# Substitutions in a nanobody designed against flagellar protein FliT

An aspartate set among the alanines and leucines of a helix was the most distinctive residue of the site on the target, the bacterial flagellar protein FliT. The binder was a 122-residue nanobody, and each chain was numbered sequentially rather than by an antibody scheme. All structures, and all judgments of whether a substitution strengthened, weakened or maintained binding, were computed rather than measured.

Target sequence: MASGAKLLALYDAILAISQQMREHAQADEWDALVDKELERRQLVAALRTELEIAPSPLNPAEQTQSETTIKAILSLDEETRKLAERWMGELGEKLGSIKTSRRLQNTYLAP

Starting nanobody: QVQLVESGGGVVQAGGSLRLSCAASGSISGIVFMAWYRQAPGNVRRLVAAINVINGTPNYEDSVRGRFTISRDNAENTVSLQMNSLKPEDTAIYYCNVLQLSRETRQVEDSWGQGTQVTVSS

In silico complex, binder last:
């Protein structure tokens, strides 16, 4: 049975993991970030289950708190996404440079 | 698995106070929050208070806000519930709960204590 307090606790848990994901992105710890995203998906699934059991259990103050928490999550996700896109772009440049080096080796430097 | 041992229940007059305690042991990694639920006769078990283990944020059921305080001892993985200004409607079995993430099952899992009776006489 869903309650307002449990829904807020789940939202806060998702926020806490989202903060850890941003920290992993800032530290270039991409495997850890992926692990945290998988954990976050489990919490989102649990939240969806609670919402299905007892829709609309939040009073106005609780609704405002949930909206504030959701906005914080979205802001963290935006930051994390930008960091991940920057890293992927840098990786793509390195991979392209490796291909160019192999083409030179196979064409110009081959006997 | 997590093992939970509650203590602190009992009988008290309306207006009185009790402090519940719960110690968590065993496989405690991946705990998301620690919580207290209660179940009155003929009713479903409902969350009373929860505390996030990463950031310490508490969340309370409206009926206990301002009267109950949840707190956590990080060093001993112990959660406590200070219950003040108790009312007859607080009479219930109180259960310690841990919500935990499992990489093995990829599911959120609940662990429960055996429960401790709180009775508030009018």

In the starting model, the binder's CDR2 lay along that helix. Its Asn52 hydrogen-bonded to the aspartate, target Asp12, while its Thr57 rested against the same residue and its Ile54 met target Ala16 and Gln20. From CDR1, Val32 touched target Ala13 and Leu43, and Phe33 covered target Ala9. Leu101 and Val108 of CDR3 reached a second helical stretch around target Leu43, and framework residues added contacts that included target Ala5 and Lys6.

1. The first design changed binder Val32 to Ile in CDR1 and Asn52 to Val in CDR2, and it scored below the starting sequence, which remained the working design. Val52 lay against target Ala9, Asp12 and Ala13 but could not reproduce the asparagine's hydrogen bond to Asp12. Ile32 kept target Leu43 and lost Ala13. Elsewhere, binder Tyr37 lost its hydrogen bond to target Lys6, and binder Leu101 and Val108 came away from target Leu43. Placing a nonpolar group beside the carboxylate may have been costly, although the two substitutions were not separated.

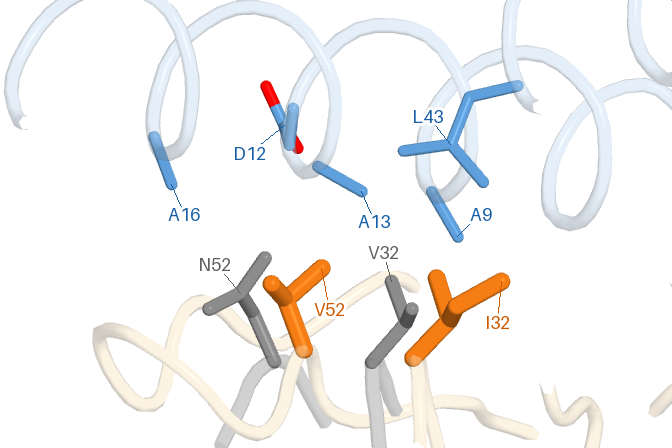
Binder Asn52 to Val and Val32 to Ile, with old side chains in gray, new ones in orange, and target Ala9, Asp12, Ala13, Ala16 and Leu43 in blue. Dashes in these pictures mark polar contacts in a single prediction; the discussion ignores those that don't recur across predictions.

2. Binder Val32 to Ala, combined with Pro58 to Ile in CDR2, scored far below the working design. No reliable binding mode was predicted, so the new contacts could not be read. Alanine may have been too short to fill the valine's place against target Ala13 and Leu43. Pro58 had made no consistent contact, but proline restricts the backbone and could have helped position its neighbors.

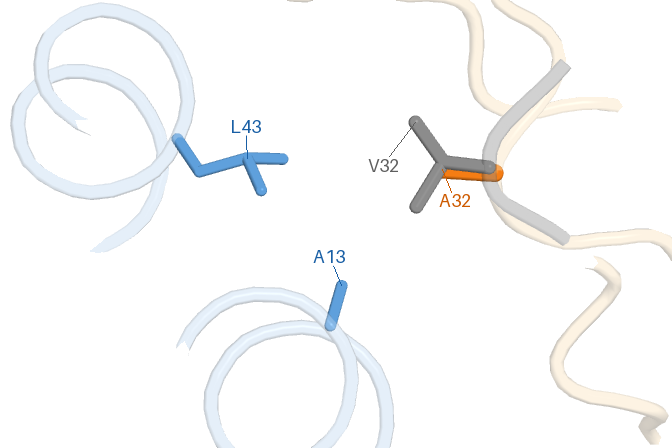
Binder Val32 to Ala, shown with target Ala13 and Leu43.

3. Pairing binder Val32 to Ala with Pro58 to Thr also scored far below the working design. The nanobody again could not be placed with confidence. A polar and a nonpolar replacement at position 58 had thus fared alike, which pointed to the shortened residue 32, the missing proline, or both.

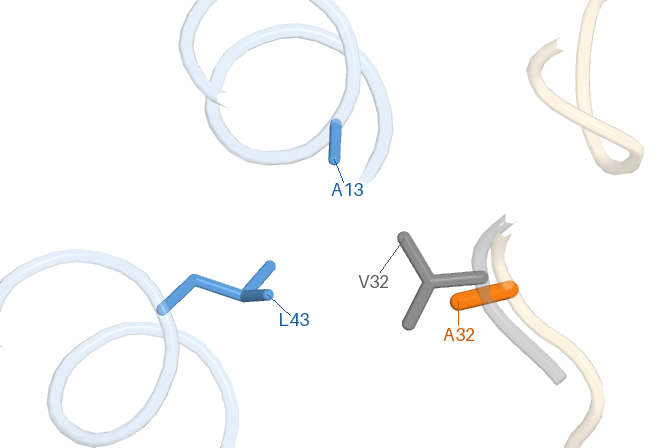
Binder Val32 to Ala near target Ala13 and Leu43, with the variant laid onto the earlier design's pose.

4. The single substitution of binder Val32 to Gln scored above the working design and was carried forward. Gln32 retained the contact with target Leu43 and gave up the one with Ala13, while binder Asn52 now pressed against target Asp12 as well as hydrogen-bonding to it. Glutamine can offer its methylene groups to a leucine while leaving its amide in water, which may have suited this position. It formed no new hydrogen bond to the target, however, and the contacts explained the gain only in part.

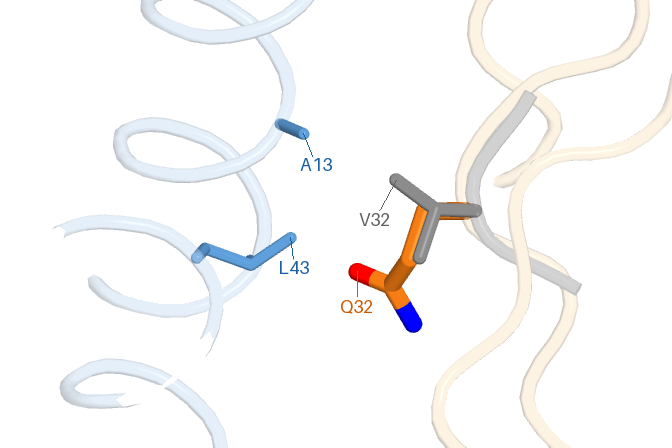
Binder Val32 to Gln beside target Ala13 and Leu43.

5. A design with binder Asn59 to Trp in CDR2 and Gln107 to His in CDR3 scored far below the new working design. Binder Asn59 had lain against target Leu8 and hydrogen-bonded to target Gln65, whereas Gln107 had only grazed target Gln42. The variant had no dependable pose. A bulky indole in place of a small, hydrogen-bonded amide seemed the likelier cause, but neither substitution was tested alone.

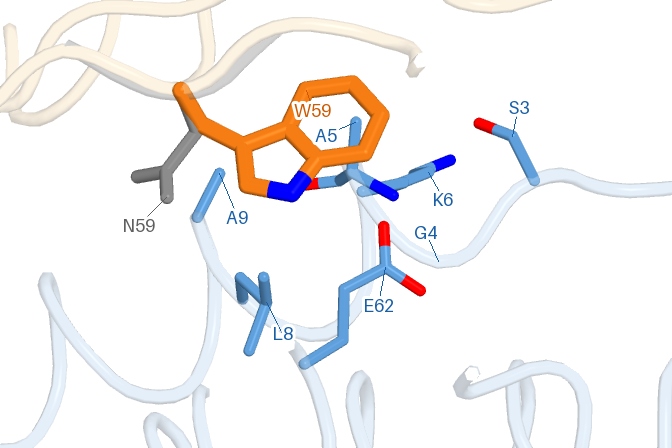
Binder Asn59 to Trp, overlaid on the earlier pose, among target residues including Ala5, Lys6, Leu8, Ala9 and Glu62.

6. Two CDR2 substitutions, binder Ile54 to Leu and Asn59 to Ile, together scored far below the working design. The arrangement of the complex became uncertain. Isoleucine at 59 could not supply the side-chain hydrogen bond to target Gln65, and leucine at 54 altered the branching of a residue that had fitted against target Ala16 and Gln20. Along with the preceding design, this suggested a need for the amide at 59 without establishing it.

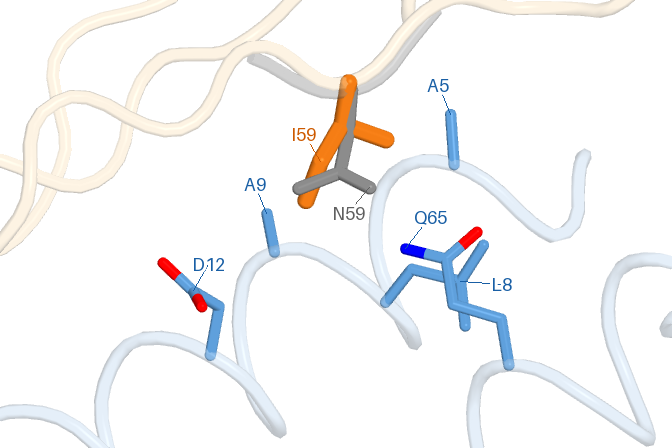
Binder Asn59 to Ile, overlaid on the earlier pose, with target Ala5, Leu8, Ala9, Asp12 and Gln65.

7. Changing binder Leu99 to Gln in CDR3 gave a design that scored far below the working design. Leu99 had made only light contact with target Leu10 and Leu43. Gln99 similarly brushed target Lys6 and Leu10, and binder Gln107 gained a backbone hydrogen bond to target Gln42. These small differences did not account for so large a drop. The leucine may have completed a hydrophobic patch, or supported its own loop, in a way that an amide could not.

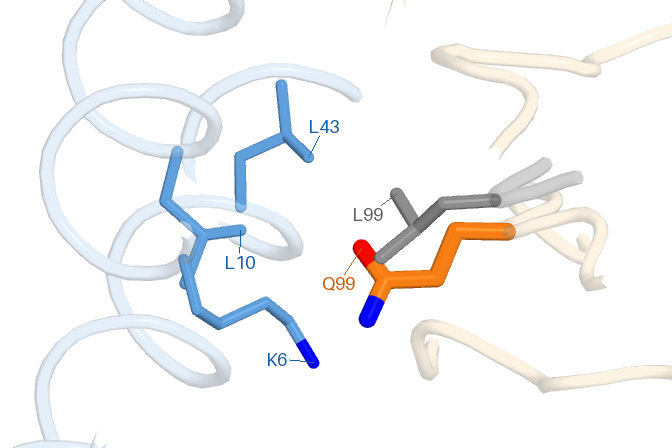
Binder Leu99 to Gln near target Lys6, Leu10 and Leu43.

8. Binder Ala50 to Tyr, in CDR2, scored far below the working design. The alanine had just reached target Ala9, and with tyrosine no well-defined complex emerged. That light contact probably did not mean there was space to fill, and a phenol ring may have held the binder away from the helix.

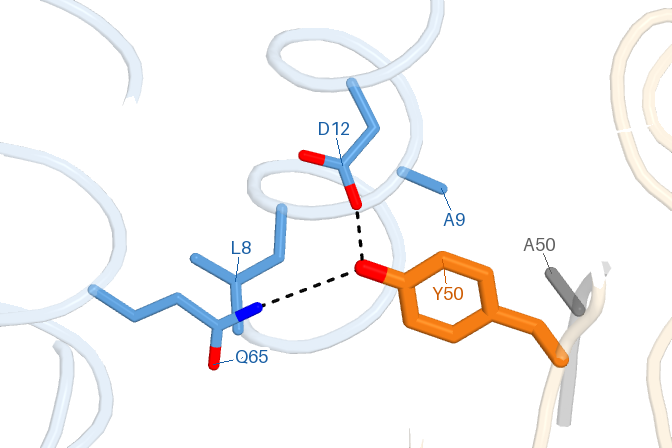
Binder Ala50 to Tyr with target Leu8, Ala9, Asp12 and Gln65.

9. With binder Gln32 to Ala in CDR1 and Asn55 to Ala in CDR2, the design scored far below the working design. The substitutions removed one side chain that had touched target Leu43 and another that had hydrogen-bonded to target Asp12, and the prediction no longer settled on a pose. Alanine at 32 had again accompanied a large loss, but always with a second substitution, so its own share was unresolved.

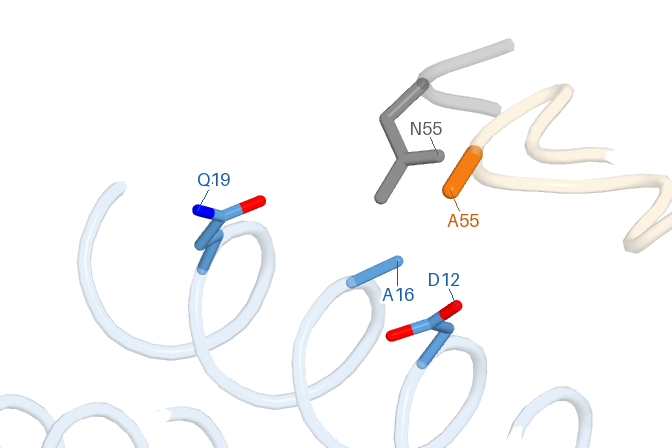
Binder Asn55 to Ala beside target Asp12, Ala16 and Gln19.

10. Binder Asn52 to Lys, made alone, scored far below the working design. Asn52 had both touched and hydrogen-bonded to target Asp12. A lysine might have been expected to form a salt bridge there, yet the variant could not be reliably positioned. The position likely favored a short polar side chain, which would also fit the earlier result with valine: lysine offered a complementary charge but too much length, and valine offered no hydrogen bond.

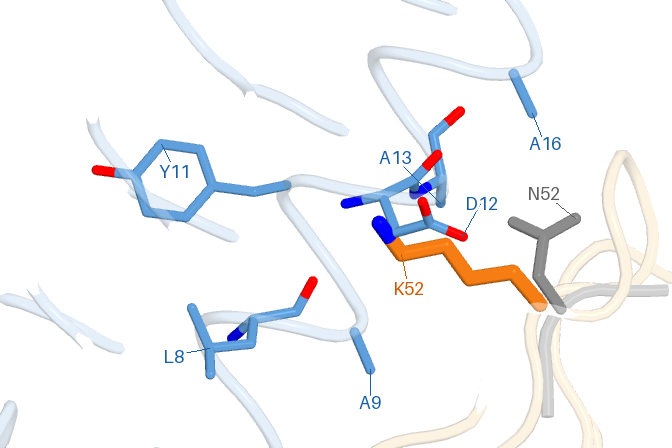
Binder Asn52 to Lys, overlaid on the earlier pose, with target residues including Ala9, Asp12, Ala13 and Ala16.

11. In CDR1, binder Phe33 to Met scored far below the working design. The phenyl ring had covered target Ala9 and Leu10, whereas methionine reached only Ala9. Binder Gln32 also lost target Leu43, and a new contact between binder Asn59 and target Ala9 did not compensate. Hydrophobicity alone appeared insufficient, perhaps because a flexible chain could not match the broad, flat face of the ring.

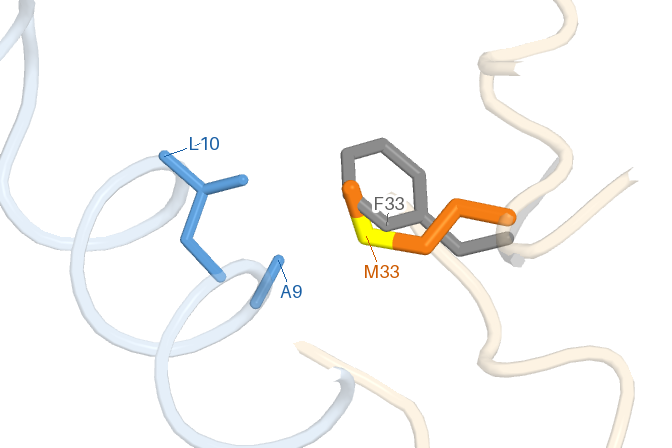
Binder Phe33 to Met with target Ala9 and Leu10.

12. The design carrying binder Phe33 to Tyr likewise scored far below the working design. Tyrosine kept target Ala9 but, like methionine, lost Leu10. Since it differs from phenylalanine only by a hydroxyl, the added length or polarity presumably kept the ring from seating in the same way.

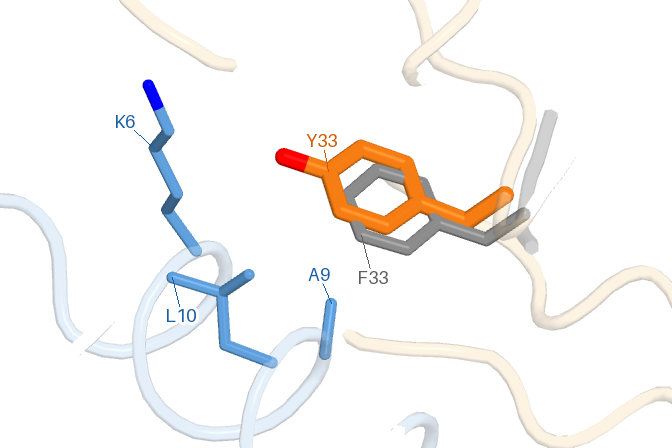
Binder Phe33 to Tyr with target Lys6, Ala9 and Leu10.

13. Binder Asn55 to Leu in CDR2, together with Gln107 to Gly in CDR3, scored above the working design, and both substitutions were kept alongside Gln32. Leu55 exchanged a hydrogen bond to target Asp12 for packing across Asp12, Leu15 and Ala16. Binder Asn52 also lost its hydrogen bond to the aspartate's side chain, but binder Asn59 formed one to Asp12 and gained contact with target Ala5. Binder Ile54 no longer reached target Gln20, and Gly107, like the glutamine, only skimmed target Gln42. Covering more nonpolar helix surface while Asp12 retained a polar partner plausibly explained the gain, although the glycine may have contributed.

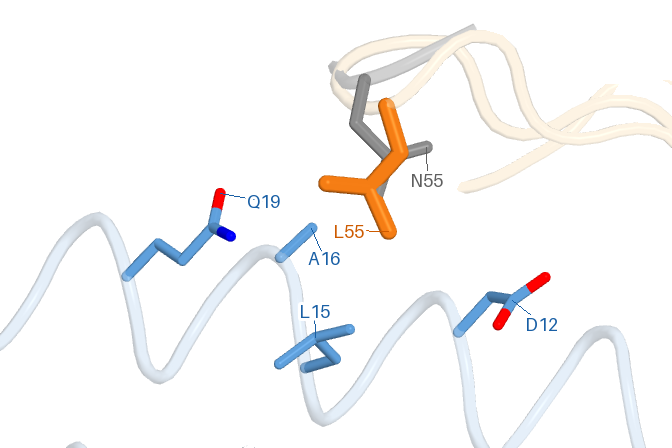
Binder Asn55 to Leu with target Asp12, Leu15, Ala16 and Gln19.

14. In CDR3, binder Leu101 to Met scored below the updated working design. Methionine preserved the leucine's contacts with target Glu39 and Leu43 and added Gln42, so the contacts did not explain the decline. The branched, less flexible leucine may have fitted more closely or lost less conformational freedom at the interface.

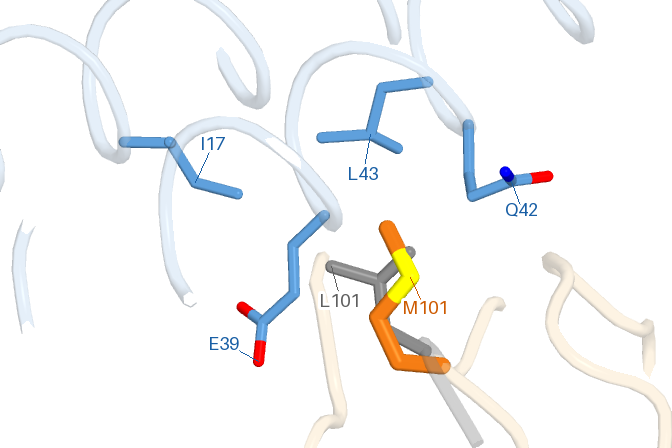
Binder Leu101 to Met among target Ile17, Glu39, Gln42 and Leu43.

15. Substituting binder Phe33 to Glu produced a design that scored far below the working design. The contacts with target Ala9 and Leu10 disappeared, and the nanobody adopted a different pose in which Glu33 made only marginal contact with target Arg48. A carboxylate is costly to bury against nonpolar side chains, which probably disfavored the original arrangement. Every replacement tried for Phe33 had lost its close contact with target Leu10.

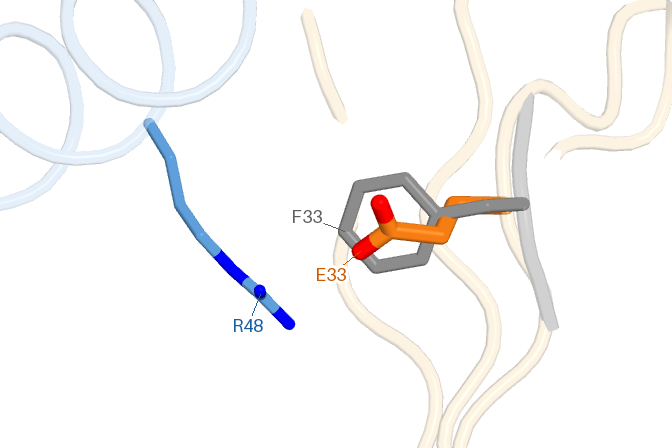
Binder Phe33 to Glu near target Arg48, with the old binder laid onto the new pose.

16. Binder Leu55 to Gly with Gly107 to Glu scored far below the working design. Glycine made no lasting contact where leucine had spanned target Asp12, Leu15 and Ala16, and Glu107 remained at the fringe of target Gln42. Binder Arg106 gained a backbone hydrogen bond to that glutamine, while binder Val108 lost target Leu43. Removal of the leucine's packing was the most direct explanation, though an effect of the glutamate could not be excluded.

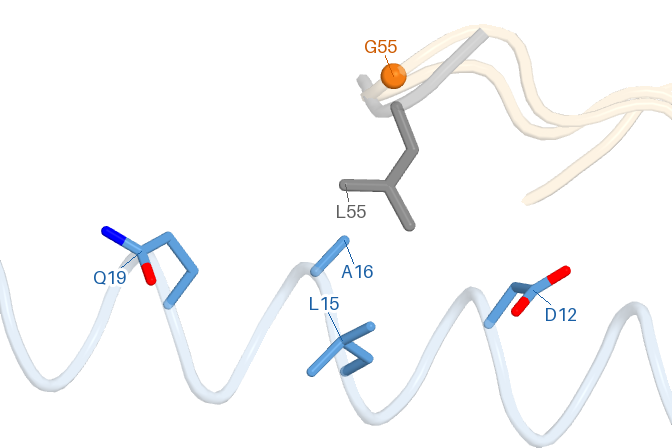
Binder Leu55 to Gly with target Asp12, Leu15, Ala16 and Gln19.

The best design overall was design 13, which carried Val32 to Gln, Asn55 to Leu and Gln107 to Gly. It scored above the starting nanobody, and its interface was predicted with confidence.

Final nanobody: QVQLVESGGGVVQAGGSLRLSCAASGSISGIQFMAWYRQAPGNVRRLVAAINVILGTPNYEDSVRGRFTISRDNAENTVSLQMNSLKPEDTAIYYCNVLQLSRETRGVEDSWGQGTQVTVSS

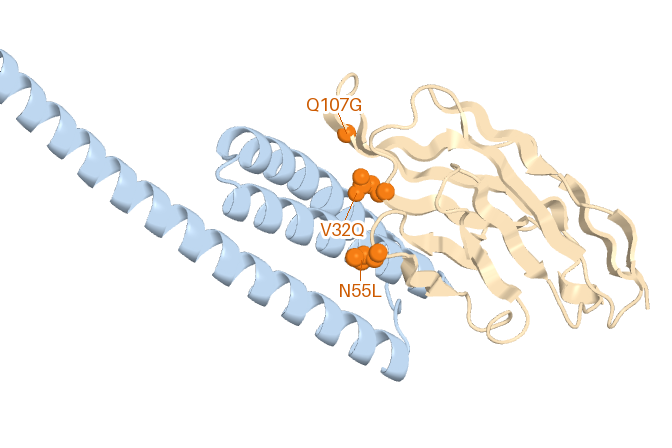
The final complex, with the target in pale blue, the binder in pale orange and the side chains that differ from the start as orange spheres.

The predictions favored a binder that covered the nonpolar faces of the FliT helices with closely fitting side chains. Phenylalanine at binder position 33 was preferred over target Ala9 and Leu10, and the best design placed Ile54 on target Ala16 and Leu55 across target Asp12, Leu15 and Ala16. Around target Leu43, the favored binder residues were glutamine at 32 and leucine at 99 and 101, joined by the unvaried Val108. Target Asp12 appeared best served by short, neutral amides: in the final model, binder Asn52 hydrogen-bonded to its backbone, and binder Asn59 bonded to both Asp12 and target Gln65. Binder position 107 stayed peripheral, and its preference was never isolated.

The predictions disfavored methionine, tyrosine or glutamate at binder position 33, a large ring at 50, lysine at 52, glutamine at 99 and, less severely, methionine at 101. Paired substitutions also argued, with less certainty, against shrinking binder residues 32 or 55 and against replacing binder Pro58 or Asn59. Overall, predicted binding seemed to depend more on side-chain size and shape than on an added contact or a nominally complementary charge.